Target, a head-tail connector protein from Thauera: MSPSLTDLKAFLRVTHDDDDALLTRLMGSALREALAWMDDARLPAVPGPAVEVDLPEDVVQGAFLLVQADYDGDPAKREGYRKAACSLLRPYSKVL

Starting binder, a 119-residue nanobody (VHH): QVQLVESGGGLVQAGGSLRLSCAASGSIFRIVFMGWYRQAPGKQRELVAAILLRSFIHYADSVKGRFTISRDNAKNTVYLQMNSLKPGDTAVYYCNLEFVLRGEPYEYWGQGTQVTVSS

Backbone model:
Amino acid sequence: MSPSLTDLKAFLRVTHDDDDALLTRLMGSALREALAWMDDARLPAVPGPAVEVDLPEDVVQGAFLLVQADYDGDPAKREGYRKAACSLLRPYSKVL
Amino acid sequence: QVQLVESGGGLVQAGGSLRLSCAASGSIFRIVFMGWYRQAPGKQRELVAAILLRSFIHYADSVKGRFTISRDNAKNTVYLQMNSLKPGDTAVYYCNLEFVLRGEPYEYWGQGTQVTVSS
């Protein structure tokens, strides 16, 4: 799966463009966090050059939840979003 | 190690076009971010365009509709097509690439390529 900014905005229910730069930064941070804990052997293999631009749907959705945790701004909901993200990422984790 | 080499900069008249290239060499894995930044003298470096993964694309408001970022995975190359150039686009353009390998983030920058837009 390869998400777009439009997909992220739809997930967050954002209908304006004012936060596009912020959402791009949050998405970059979310991907780095999600991939930092992952075992490459558990991700889909990439034939040929060792460059992969697609990720499993669960990993992408986990990254979206990490963005939501930081974008929503409600501290009471933040931990719940992060916990849901971790549940989606766990099957790919280095630590079981 | 990864090295980034920018090319395609130069002097161009206002209204003209340039295509910047950023060729990546070395062991490159799951690329999460590829972007172009620019820095004019006395100003802060600013993000111009980014691709996250394959299809997550963002442009700065000042270049939207004029610049197009793209990638060629077979060549490990990122492009910035710059059309309708304005004197305000004059800057050093830097390419930036981030990937994650075995849980470790890596970030690389090119040395920069000068773009000068004359009136």

The site combines a helical face of the target, roughly D20 to A36, with its N-terminal segment and a loop running from about D40 to L55. The nanobody approaches with all three of its binding loops, CDR1, CDR2 and CDR3. Residues are numbered sequentially along each chain, without an antibody numbering scheme.

Every structure and every effect on binding here is computed, not measured. Each step makes its substitutions in the binder's parent sequence, the best design up to that point, and is judged against it.

## Step 1

What does F to L at position 56, in CDR2, do?

Result: Predicted affinity falls sharply, and the parent sequence stays. The binder's F56 lies among target P3, S4, L5, L8, T24 and M27, and its backbone hydrogen-bonds to that of P3. With leucine, the complex cannot be modelled reliably. The smaller side chain probably underfills this largely hydrophobic pocket.

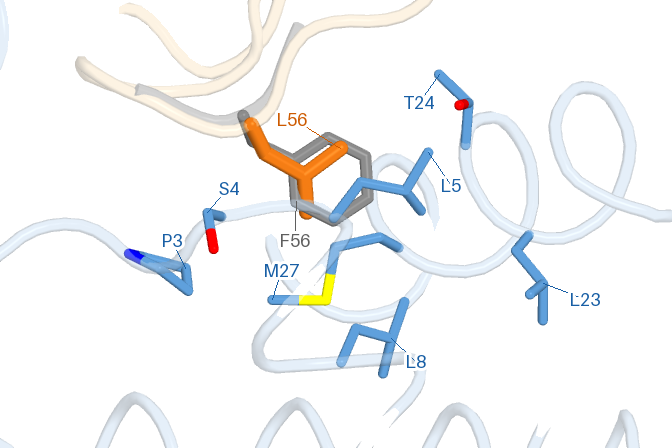
F to L at position 56 near target P3, L5, L8 and M27, with the old side chain gray, the new one orange and target residues blue. In every panel, a dashed line is a polar contact in that particular model; a bond that most other predictions lack is treated as absent in the text.

## Step 2

What follows from I to V at position 57, in CDR2?

Result: Predicted affinity holds steady, so isoleucine remains. Either side chain only grazes target L5, which suggests that the lost methyl group contributes little. A new contact between binder V32 and target L35 brings no evident benefit.

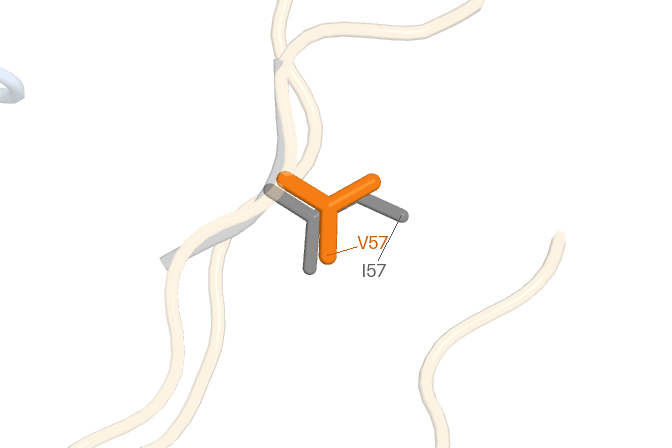
I to V at position 57, with no target residue close enough to draw.

## Step 3

How does V to I at position 100, in CDR3, fare?

Result: There is little change in predicted affinity, and the parent sequence stands. Both residues rest against target L35, so the extra carbon finds no new partner. Binder N76 gains hydrogen bonds to the target backbone at P49 and V51, without shifting the outcome.

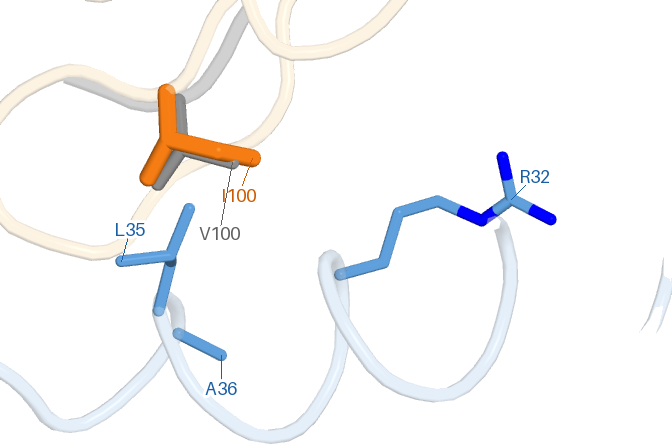
V to I at position 100 beside target R32, L35 and A36.

## Step 4

What happens with E to Q at position 98 and E to D at position 107, both in CDR3?

Result: Predicted affinity rises, and this design becomes the parent sequence. Binder E98 forms a salt bridge with target R32, whereas Q98 hydrogen-bonds to it and stays in close contact. D107 brushes R32, where E107 has no lasting contact. Binder R30, F33 and Y37 also gain contacts with target L35, T24 and R25, respectively. The salt bridge appears dispensable, but neither substitution can be credited alone.

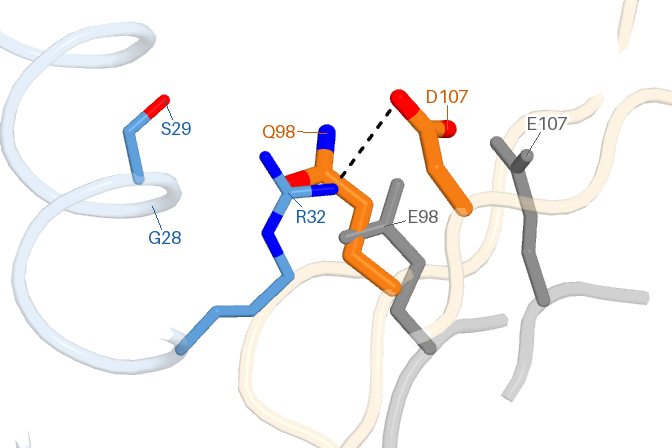
E to Q at position 98 and E to D at position 107 near target G28, S29 and R32.

## Step 5

What is the effect of F to I at position 56?

Result: A steep fall in predicted affinity leaves the parent sequence in place. As with leucine, no dependable binding mode emerges. Hydrophobicity alone seems insufficient: the pocket lined by target P3, L5, L8 and M27 probably needs the size and flat shape of the ring.

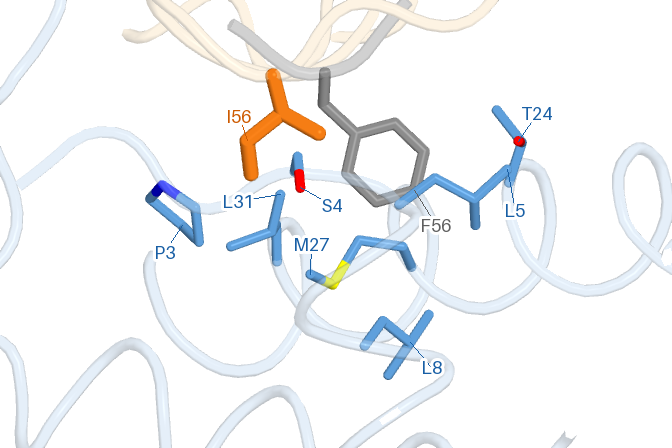
F to I at position 56 among target P3, L5, L8, T24 and M27.

## Step 6

How does the binder respond to L to W at position 52, in CDR2?

Result: Predicted affinity falls a long way, and leucine is retained. Binder L52 sits against M27 on the target helix, while the tryptophan variant yields no trustworthy complex. The large indole is probably too bulky for the space.

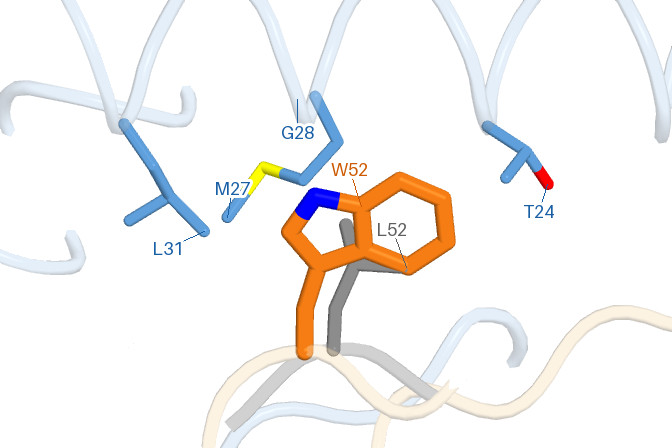
L to W at position 52 facing target T24, M27, G28 and L31.

## Step 7

What comes of H to Y at position 58, in CDR2?

Result: Predicted affinity rises, and Y58 joins the parent sequence. Both rings lie against target D20, A21 and T24, so the contacts alone do not explain the gain. The larger tyrosine may cover this patch of helix more fully.

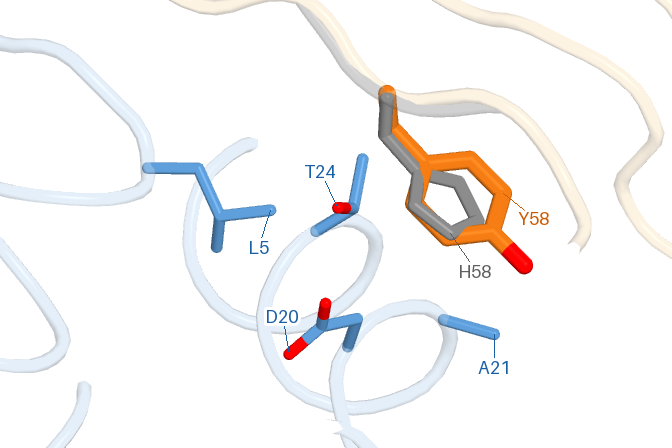
H to Y at position 58 against target D20, A21 and T24.

## Step 8

What does V to Y at position 32, in CDR1, do?

Result: Predicted affinity is essentially unchanged, so valine stays. Valine touches target L31, while tyrosine also reaches L35 and R32, hydrogen-bonding to the latter. However, binder F33, Y37 and Q98 lose packing against the target, which may cancel the gain.

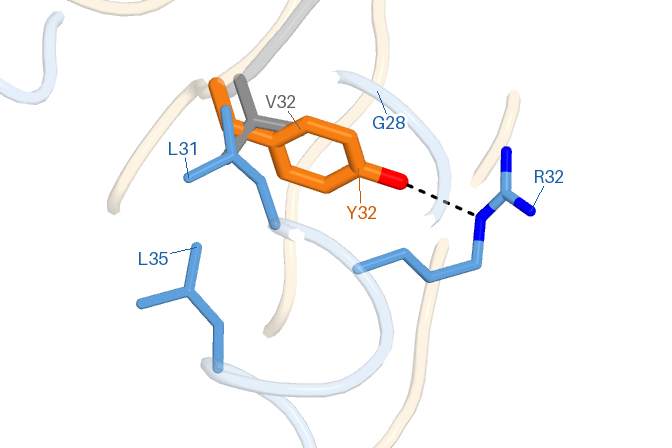
V to Y at position 32 beside target L31, R32 and L35.

## Step 9

How does F to Y at position 99, in CDR3, turn out?

Result: The parent sequence stays, as predicted affinity hardly moves. Either ring only skims target R32, and the added hydroxyl finds no partner on the target. Binder V100 gains a contact with target A36, while binder F33 and Y37 lose theirs.

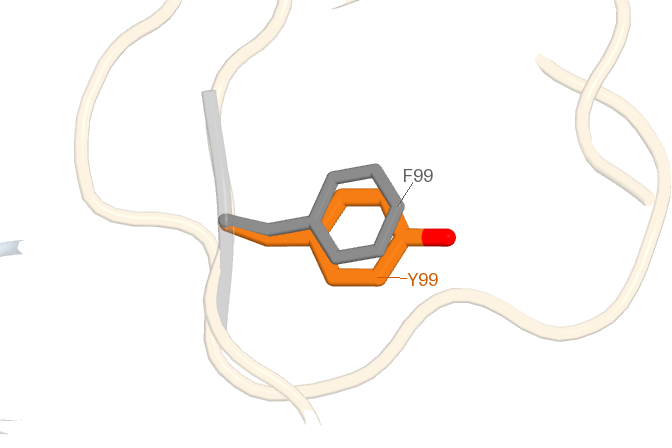
F to Y at position 99, with no target residue near enough to show.

## Step 10

What follows from F to Y at position 29, in CDR1?

Result: Predicted affinity stays level, and phenylalanine is kept. Binder F29 has only glancing contact with target D40 and V46, and tyrosine makes no persistent contact. The position appears peripheral to the interface.

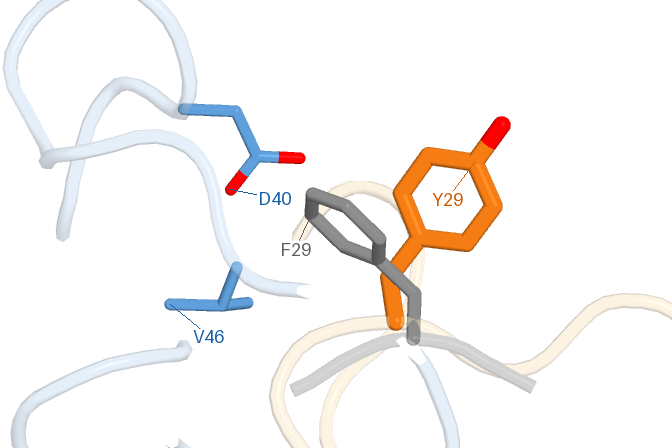
F to Y at position 29 near target D40 and V46.

## Step 11

What happens with R to W at position 30, in CDR1?

Result: No clear shift in predicted affinity appears, and arginine remains. Binder R30 forms a salt bridge with target D40 and a hydrogen bond to the backbone of P44. Tryptophan gives these up and lies against target L35, L43, P44 and V53. Hydrophobic contact plausibly compensates for the lost polar bonds.

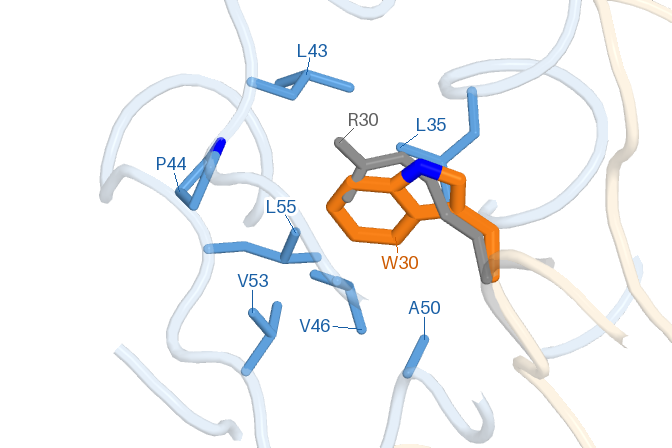
R to W at position 30 among target L35, L43, P44 and V53.

## Step 12

What is the effect of I to R at position 57?

Result: Predicted affinity is about the same, leaving the parent sequence as it is. Arginine, like isoleucine, makes only marginal contact with target L5. Tolerance of so different a side chain suggests that it points largely away from the interface.

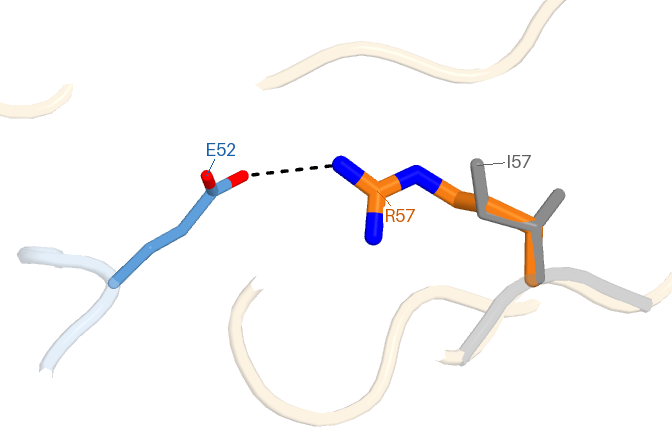
I to R at position 57, with target E52 nearby.

## Step 13

How does I to V at position 57 fare in the current parent sequence?

Result: Again predicted affinity holds, and valine is not adopted. The faint contact with target L5 persists, and a new one between binder N76 and target A50 makes no discernible difference.

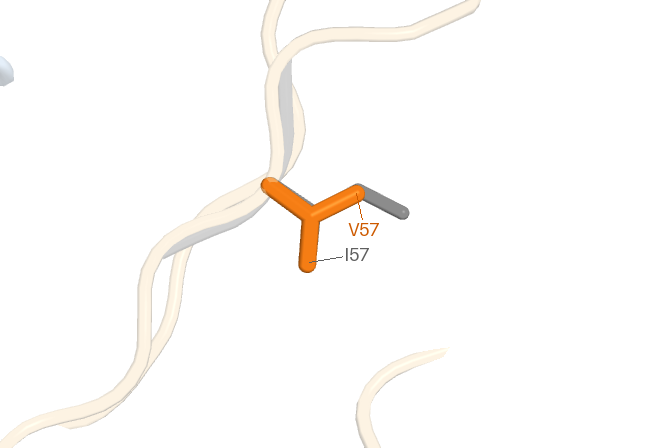
I to V at position 57, with no target residue within drawing range.

## Step 14

What comes of I to V at position 28 and F to H at position 29, both in CDR1?

Result: The pair leaves predicted affinity much as it is, and neither is kept. Binder V28 preserves the contact with target P49, and H29 turns a glancing contact with target D40 into a hydrogen bond. Such a bond at the rim may gain little over bonding to water.

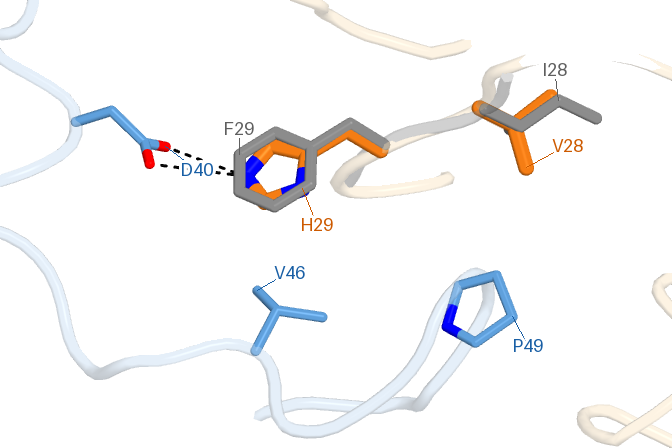
I to V at position 28 and F to H at position 29 near target D40, V46 and P49.

## Step 15

What happens with I to V at position 28 and V to L at position 32?

Result: Predicted affinity neither rises nor falls appreciably, so the parent sequence continues. Binder position 28 shifts from target P49 to A50, and binder N76 loses touch with P49. Leucine at position 32 extends beyond target L31 to R32 and L35. As with tyrosine there, wider contact brings no net advantage.

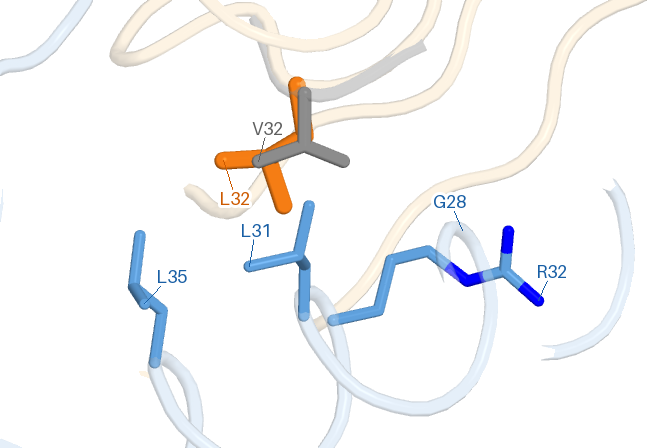
V to L at position 32 beside target L31, R32 and L35.

## Step 16

What does S to D at position 55, in CDR2, do?

Result: Predicted affinity rises, and D55 is carried into the parent sequence. Aspartate loses serine's side-chain hydrogen bond to target S2 but keeps the backbone bond and close contact. Farther away, binder R30 and I31 form backbone-to-backbone hydrogen bonds with target A50, and I31 also with E52, as R30 leaves target P44 and V46. This new pairing may underlie the gain, though the contacts do not show how aspartate promotes it.

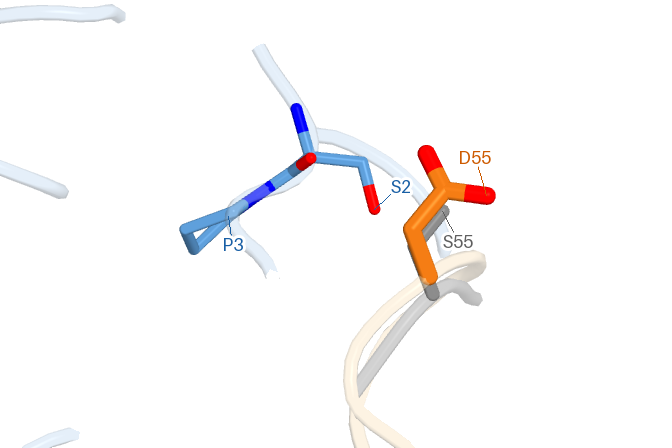
S to D at position 55 beside target S2 and P3.

## Step 17

How does L to Y at position 52 turn out?

Result: Predicted affinity falls heavily, so leucine stays. Binder L52 nestles against target M27 and L31. Tyrosine keeps L31 but loses M27, reaching instead to G28 and T24 and hydrogen-bonding to the T24 backbone. Binder L47 and R30 also lose contacts. Together with the tryptophan result, this suggests that a large aromatic fits poorly here, even with an added hydrogen bond.

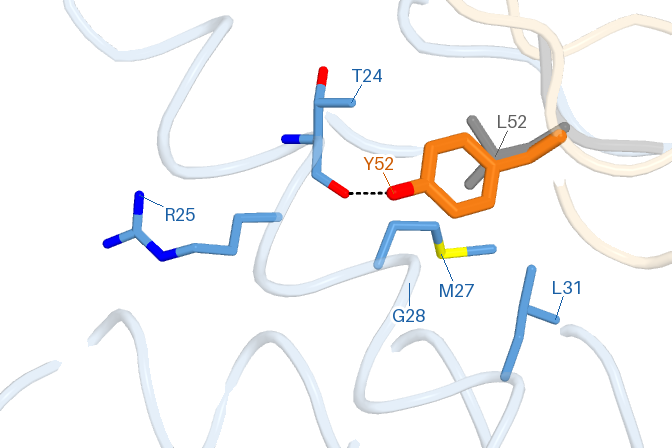
L to Y at position 52 facing target T24, M27, G28 and L31.

## Step 18

What follows from P to V at position 105, in CDR3?

Result: Predicted affinity falls, and proline is retained. Both residues touch target R32, so the local contact does not explain the loss. Elsewhere, binder R30 loses its backbone bond with target A50 and its packing against L35 and E52. Proline's rigidity may help hold the binder in a favorable arrangement.

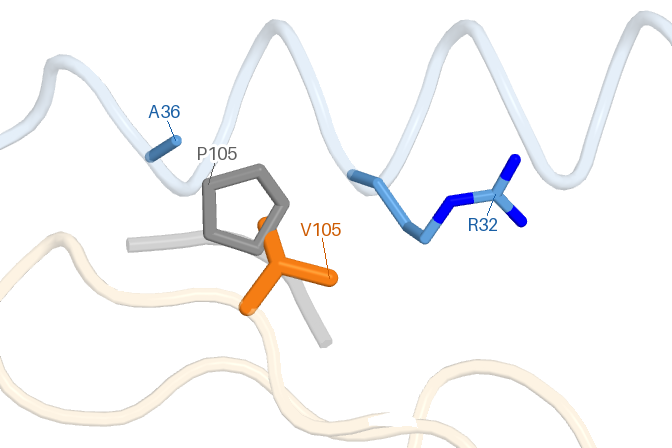
P to V at position 105 near target R32 and A36.

## Step 19

What is the effect of L to R at position 53 and R to F at position 54, both in CDR2?

Result: The fall in predicted affinity is large, and neither substitution is kept. Binder L53 sits among target P3, L31, E52, V53 and L55. Arginine there keeps only the packing with L55, while hydrogen-bonding to the V53 backbone. Phenylalanine at position 54 makes broad contact but loses the salt bridge to target D54 and the backbone bonds with S2 and V53. Placing a charge in a hydrophobic patch and removing an ion pair could each be costly, and this step cannot separate them.

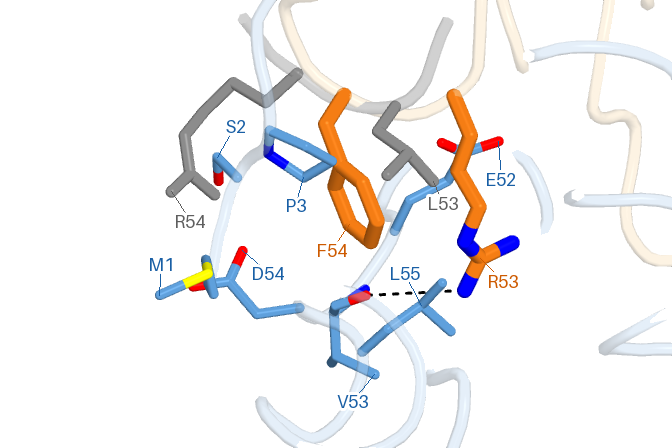
L to R at position 53 and R to F at position 54 near target S2, P3, V53, D54 and L55.

## The resulting design

The best design comes from step 16. It carries S to D at position 55, H to Y at position 58, E to Q at position 98 and E to D at position 107. Its predicted affinity is far above that of the starting binder, and its interface is modelled with confidence.

Final sequence: QVQLVESGGGLVQAGGSLRLSCAASGSIFRIVFMGWYRQAPGKQRELVAAILLRDFIYYADSVKGRFTISRDNAKNTVYLQMNSLKPGDTAVYYCNLQFVLRGEPYDYWGQGTQVTVSS

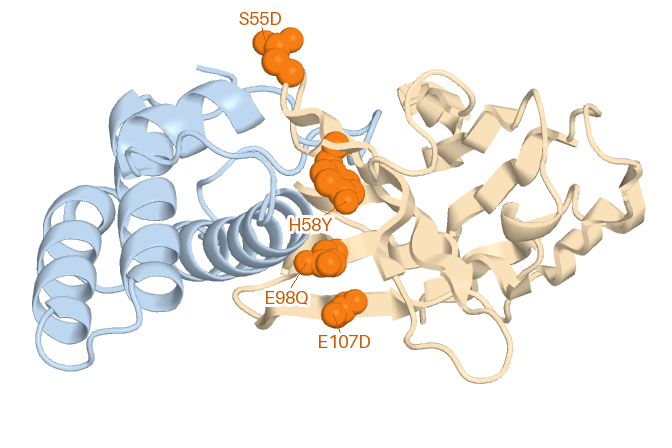
The whole final complex, with the target pale blue, the binder pale orange and side chains that differ from the start shown as orange spheres.

## What this target wants

The predictions favor an interface anchored by CDR2. Binder position 56 suits phenylalanine, filling the pocket around target P3, L5, L8 and M27, and position 52 suits a compact leucine against target M27 and L31. Hydrophobic L53 and positively charged R54, which pairs with target D54, are best kept together. Aspartate is preferred to serine at binder position 55, and tyrosine to histidine at position 58.

In CDR3, the predictions favor Q98 with D107 near target R32, and proline at position 105. In CDR1, the best model pairs the backbone of binder R30 and I31 with the target loop at A50 and E52. Binder positions 28, 29, 30, 32, 57, 99 and 100 tolerate the substitutions tried, without a predicted gain.

The predictions argue against smaller aliphatic residues at position 56, large aromatics at position 52, valine at position 105, and arginine at position 53 combined with phenylalanine at position 54. An extra contact or hydrogen bond is not enough by itself to raise predicted affinity.